Side-chain substitutions in a nanobody against a bacterial DUF503 domain-containing protein

Target sequence: MNVGVLILILQIPGCSSLKEKRGRLKPLLSRLQKEFKLSAAEVDDHDIWGRTVVACALVSNNAQHTQSALQKVANWVEREWRDMQLEDAQIEII

Starting nanobody (VHH): QVQLVESGGGLVQVGGSLRLSCVVSGSVSNILIMGWYRQAPGKRREMVADITRRGRANYAGSVKGRFTISRDNAKKTSYLQMNNVKPEDTGVYYCRLSSFVDYWGQGTQVTVSS

The site lies mostly on the target's strands, where hydrophobic Val5, Ile7, Ile9 and Val53 sit among acidic Asp44, Glu87, Asp88 and Glu92 and basic Arg51. Loop residues Asp45 and Ile48 also contribute. Numbering is sequential along each chain, without an antibody scheme.

All structures and binding effects here are computed from modelled interfaces, not measured. Each step alters the baseline, the best design so far. Substituted residues always belong to the nanobody.

1. What happens with tyrosine in place of Arg96, a CDR3 residue that forms a salt bridge with target Asp44? Prediction: Computed affinity decreases sharply, and the starting design remains the baseline. No reliable binding arrangement emerges. Tyrosine is uncharged, so losing the bridge is a likely cause.

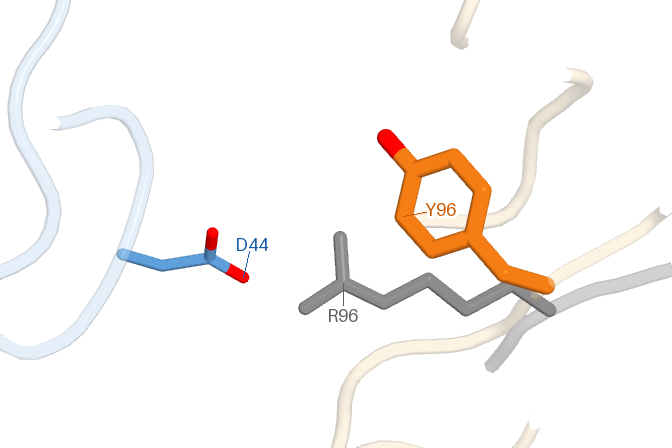
Tyrosine (orange) in place of Arg96 (gray), with target Asp44 (blue). Here and below, any dashes link polar atoms that lie close in one sampled model; some don't hold up in repeat predictions, and the text doesn't count them.

2. What follows from glycine in place of Asp50 and tryptophan in place of Arg53, CDR2 residues that form salt bridges with target Arg51 and Asp88, respectively? Prediction: The pair is predicted to be very damaging and is dropped. The nanobody cannot be placed with confidence. Both charges disappear, but their effects cannot be separated here.

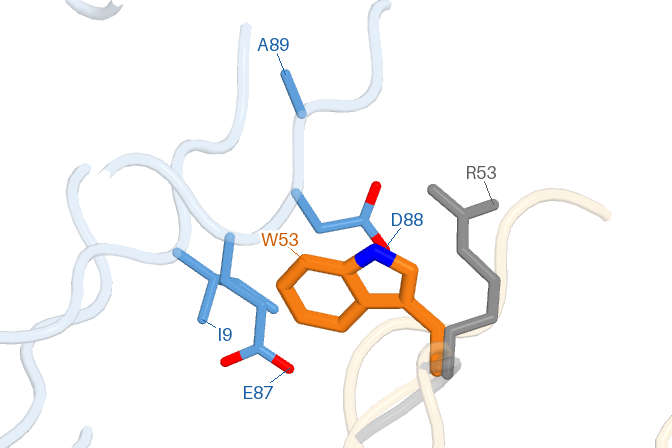
Tryptophan in place of Arg53, overlaid on the baseline pose, with target Ile9, Glu87, Asp88 and Ala89.

3. In CDR1, how does serine fare in place of Asn30, which rests against target Gln90 and makes a backbone hydrogen bond to it? Prediction: The substitution is predicted to be neutral and is not adopted. Serine still touches Gln90 without that bond, and nanobody Ser98 loses its hydrogen bond to target Asp44. Neither bond appears essential.

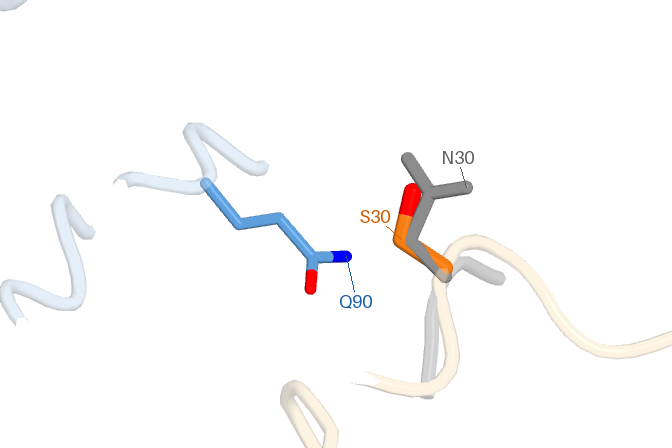
Serine in place of Asn30, with target Gln90.

4. What does lysine do in place of CDR2's Thr52, which touches and hydrogen-bonds to target Glu87? Prediction: The variant is expected to bind far more weakly and is set aside. Its placement is uncertain. Although lysine complements glutamate in charge, it may be too long for this position.

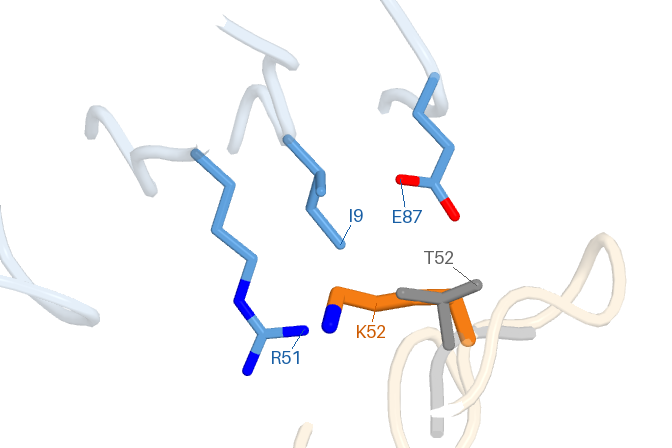
Lysine in place of Thr52, with target Ile9, Arg51 and Glu87.

5. What about lysine in place of CDR1's Ile33, which lies against target Ile9? Prediction: Modelled affinity increases greatly, and this becomes the baseline. Lys33 forms salt bridges with target Asp44 and Asp45. These probably outweigh both its proximity to the target's positive Arg51 and the loss of contacts from nanobody Leu32 to Ile9 and Ser98 to Asp44.

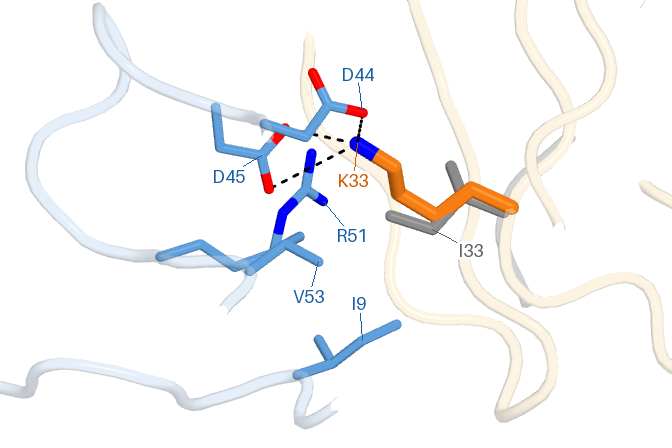
Lysine in place of Ile33, with target Ile9, Asp44, Asp45 and Arg51.

6. How does aspartate fare in place of CDR2's Asn58, which only grazes target Ile48 and Arg51? Prediction: It is predicted to destabilize the complex, so Asn58 stays. Asp58 sits against Ile48 without a salt bridge to Arg51. Holding an unpaired charge beside a hydrophobic side chain may be the cost.

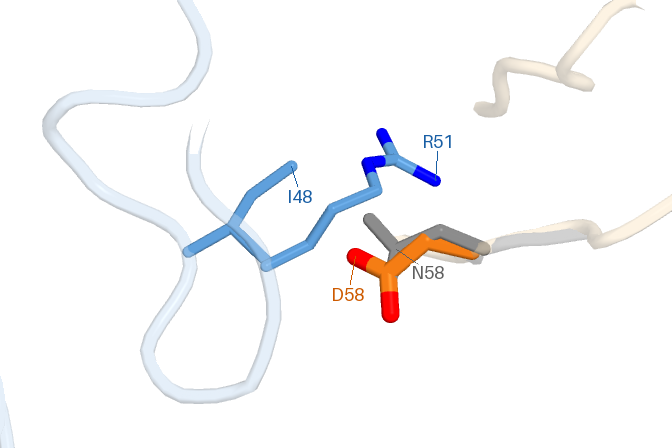
Aspartate in place of Asn58, with target Ile48 and Arg51.

7. Nanobody Asp50 pairs with target Arg51 near Asp45, while CDR3's Phe100 contacts target Val5 and Glu92. What happens with glutamate in place of Asp50 and tyrosine in place of Phe100? Prediction: Together they are predicted to be strongly deleterious, and neither is kept. Glu50 retains the bridge but approaches target Asp44 as well as Asp45, and Tyr100 trades Val5 for target Ile94. Either change might explain the result, which comes despite new bonds from nanobody Asn30 and Arg56.

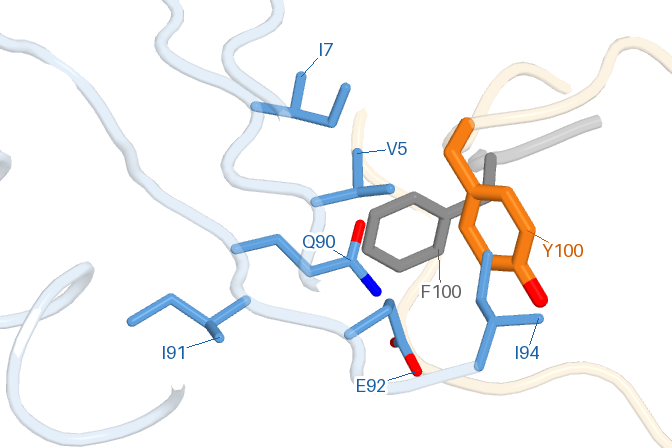
Tyrosine in place of Phe100, with target Val5, Glu92 and Ile94.

8. What comes of serine in place of Thr52, the partner of target Glu87, plus tryptophan in place of Phe100, beside target Val5 and Glu92? Prediction: Computed affinity decreases steeply, and the baseline stands. Ser52 keeps the hydrogen bond, but both it and nanobody Arg54 lose their packing against Glu87. Trp100 meets target Glu92 and Ile94, leaving Val5. Poorer fit at either position could outweigh nanobody Arg53's added contacts with target Asp88 and Ala89.

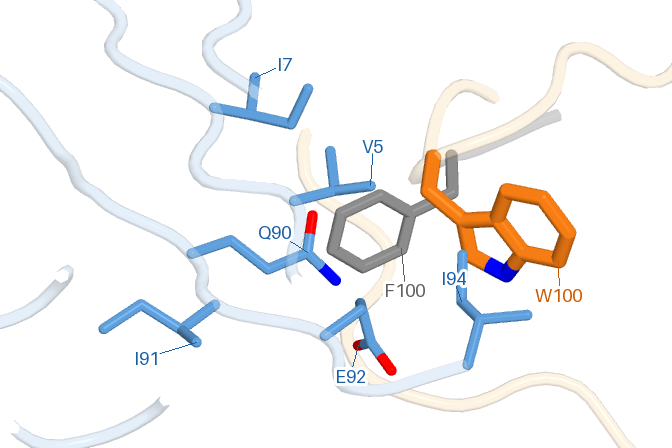
Tryptophan in place of Phe100, with target Val5, Glu92 and Ile94.

9. What does glutamine do in place of Lys33, which bridges to target Asp44 and Asp45? Prediction: Much weaker binding is expected, so Lys33 stays. Modelling yields no trustworthy complex. Glutamine is polar but neutral, which suggests that positive charge is what makes lysine preferable to both it and isoleucine.

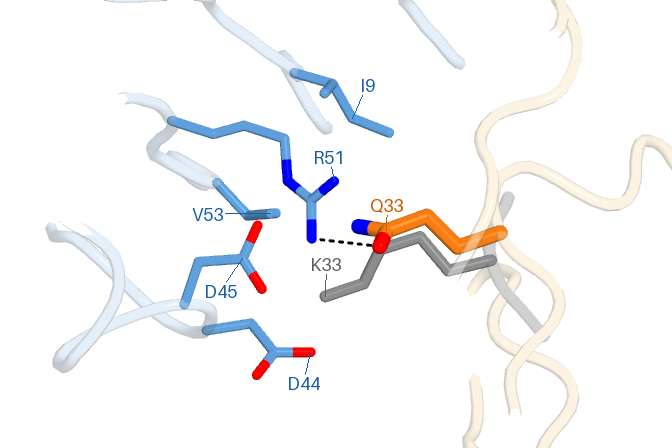
Glutamine in place of Lys33, with target Asp44, Asp45 and Arg51.

10. What happens with tryptophan in place of Asp50, which pairs with target Arg51 but lies near the like-charged Asp45? Prediction: It is predicted to destabilize the complex severely and is discarded. No dependable pose results. The ring cannot form the salt bridge and may also crowd the interface.

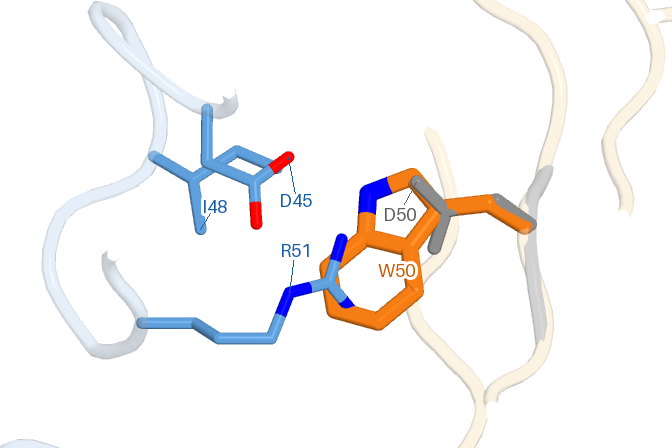
Tryptophan in place of Asp50, overlaid on the baseline pose, with target Asp45, Ile48 and Arg51.

11. How does alanine fare in place of Asp50, beside the same target Arg51 and Asp45? Prediction: Modelled affinity decreases, though less than with tryptophan, and Asp50 is retained. Ala50 scarcely reaches Arg51. The bridge seems to be worth more than any relief from repulsion by Asp45.

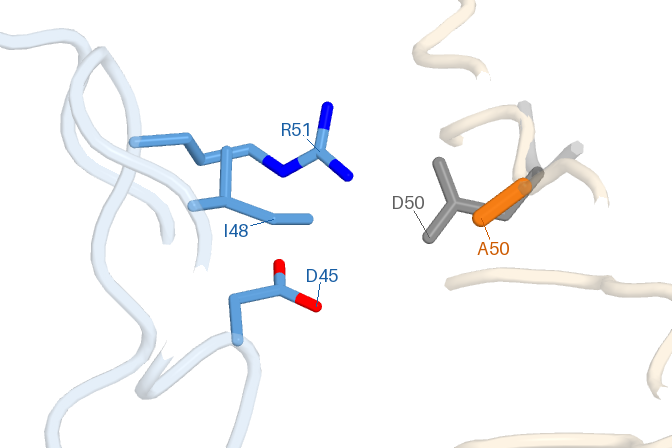
Alanine in place of Asp50, with target Asp45, Ile48 and Arg51.

12. What about tyrosine in place of CDR1's Leu32, which contacts target Ile7 and Gln90? Prediction: The substitution is predicted to be advantageous and joins the baseline. Tyr32 lies across target Ile7, Ile9 and Val53 and hydrogen-bonds to Asp44, while nanobody Asn30 gains a bond to the backbone of target Ile91. A ring tipped with a hydroxyl plausibly suits a hydrophobic patch with an acidic edge.

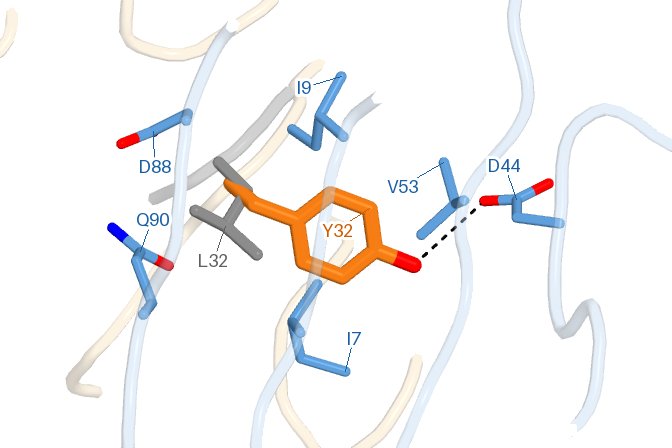
Tyrosine in place of Leu32, with target Ile7, Ile9, Asp44 and Val53.

13. Nanobody Tyr32 covers that patch, while CDR2's Arg54 touches target Glu87 and forms a salt bridge with Asp88. What follows from arginine in place of Tyr32 and tyrosine in place of Arg54? Prediction: The combination is predicted to be highly damaging and is rejected. Its binding geometry is unresolved. Lost hydrophobic packing, the lost bridge or both could be responsible.

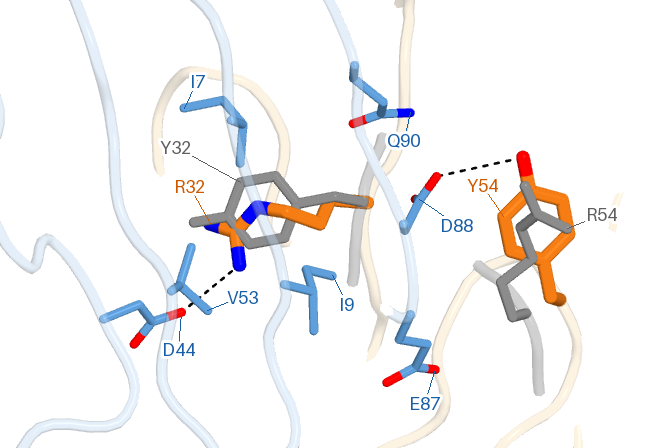
Arginine in place of Tyr32 and tyrosine in place of Arg54, with target Ile7, Ile9, Glu87 and Asp88.

14. What does serine do in place of CDR2's Arg56, which leans on target Glu87? Prediction: It is predicted to be tolerated, with about the same affinity, and the baseline is unchanged. Ser56 hydrogen-bonds to target Gln11 and Arg51, while nanobody Thr52 and Asn58 gain contact with target Ile9 and Ile48, respectively. These gains may simply offset the lost Glu87 contact.

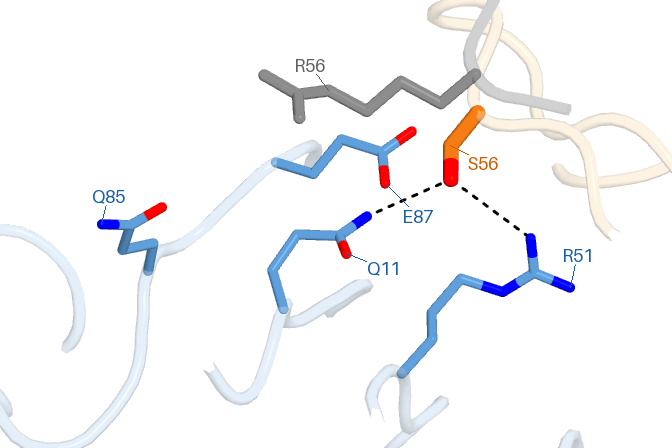
Serine in place of Arg56, with target Gln11, Arg51 and Glu87.

15. What comes of serine in place of Tyr32, on the target's hydrophobic patch and Asp44, plus lysine in place of Arg56, against target Glu87? Prediction: The variant is predicted to bind much more weakly and is dropped. Lys56 still touches Glu87, whereas Ser32 only hydrogen-bonds to target Gln90. Contacts from nanobody Asn30 to target Glu92 and from Thr52 to target Arg51 also vanish. Losing the ring is a plausible cause, though this step does not isolate it.

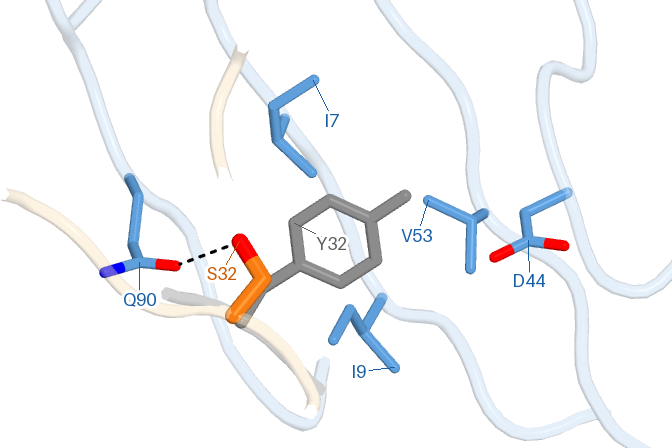
Serine in place of Tyr32, with target Ile7, Ile9, Asp44, Val53 and Gln90.

16. How does isoleucine fare in place of Phe100, which now rests on target Val5 and Ile94? Prediction: It is predicted to be beneficial and is carried forward. Ile100 contacts target Val5 and Glu92, while nanobody Asn30 loses its bond to target Ile91. A smaller, branched side chain may fit better, but the contacts alone do not explain the gain.

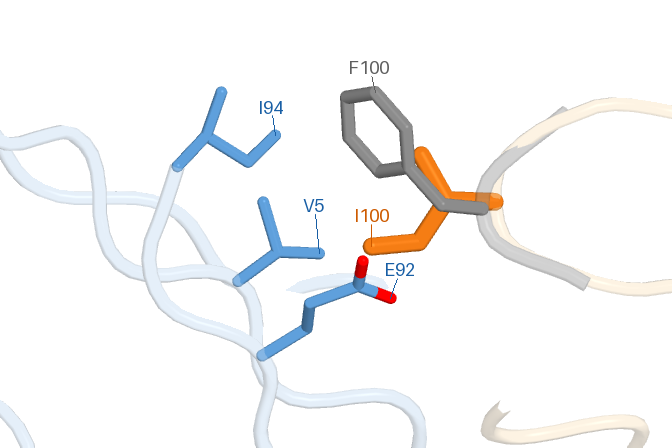
Isoleucine in place of Phe100, with target Val5, Glu92 and Ile94.

17. What happens with serine in place of Arg56, now against target Gln11 and Glu87, and leucine in place of Asn58, which skims target Ile48 and Arg51? Prediction: The pair is predicted to stabilize the complex, and both are kept. Ser56 makes only faint contact, Leu58 settles against Ile48 and Arg51, and nanobody Thr52 reaches target Ile9. Serine's neutral result in step 14 points toward leucine's hydrophobic packing, although leucine is never tried alone.

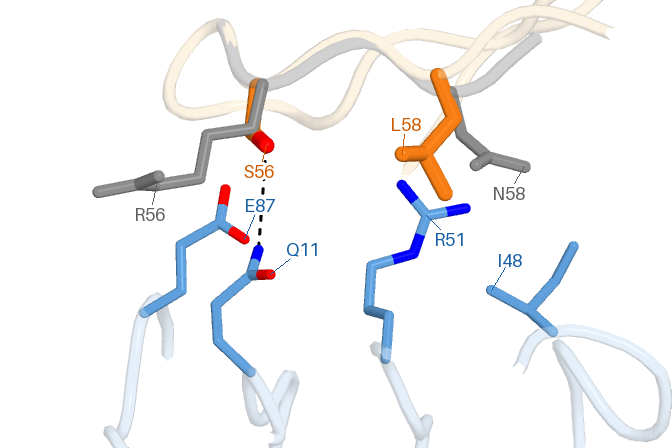
Serine in place of Arg56 and leucine in place of Asn58, with target Gln11, Ile48, Arg51 and Glu87.

The best design overall comes from step 17. It carries Tyr32, Lys33, Ser56, Leu58 and Ile100 and is predicted to bind far more tightly than the starting nanobody.

Final sequence: QVQLVESGGGLVQVGGSLRLSCVVSGSVSNIYKMGWYRQAPGKRREMVADITRRGSALYAGSVKGRFTISRDNAKKTSYLQMNNVKPEDTGVYYCRLSSIVDYWGQGTQVTVSS

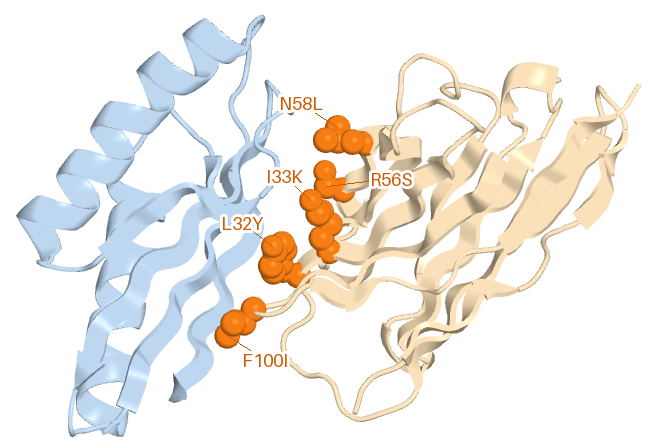
The final complex, with the target pale blue, the nanobody pale orange and the substituted side chains as orange spheres.

For this target, the predictions favor closely matched charges: nanobody Lys33 facing Asp44 and Asp45, Arg96 facing Asp44, and Asp50 facing Arg51. Nanobody Arg53 and Arg54 pair with target Asp88, though neither is tested alone. The predictions also favor fitted packing: nanobody Tyr32 over target Ile7, Ile9 and Val53, a compact, hydrogen-bonding Thr52 at target Glu87, and branched hydrophobic side chains at position 100, by target Val5, and probably 58, by target Ile48. Positions 30 and 56 tolerate serine.

The predictions argue against removing the charge at 33, 50 or 96, and against lysine at 52 or aspartate at 58. Less certainly, because the evidence comes from paired substitutions, they also disfavor serine or arginine at 32 and rings larger than phenylalanine's at 100.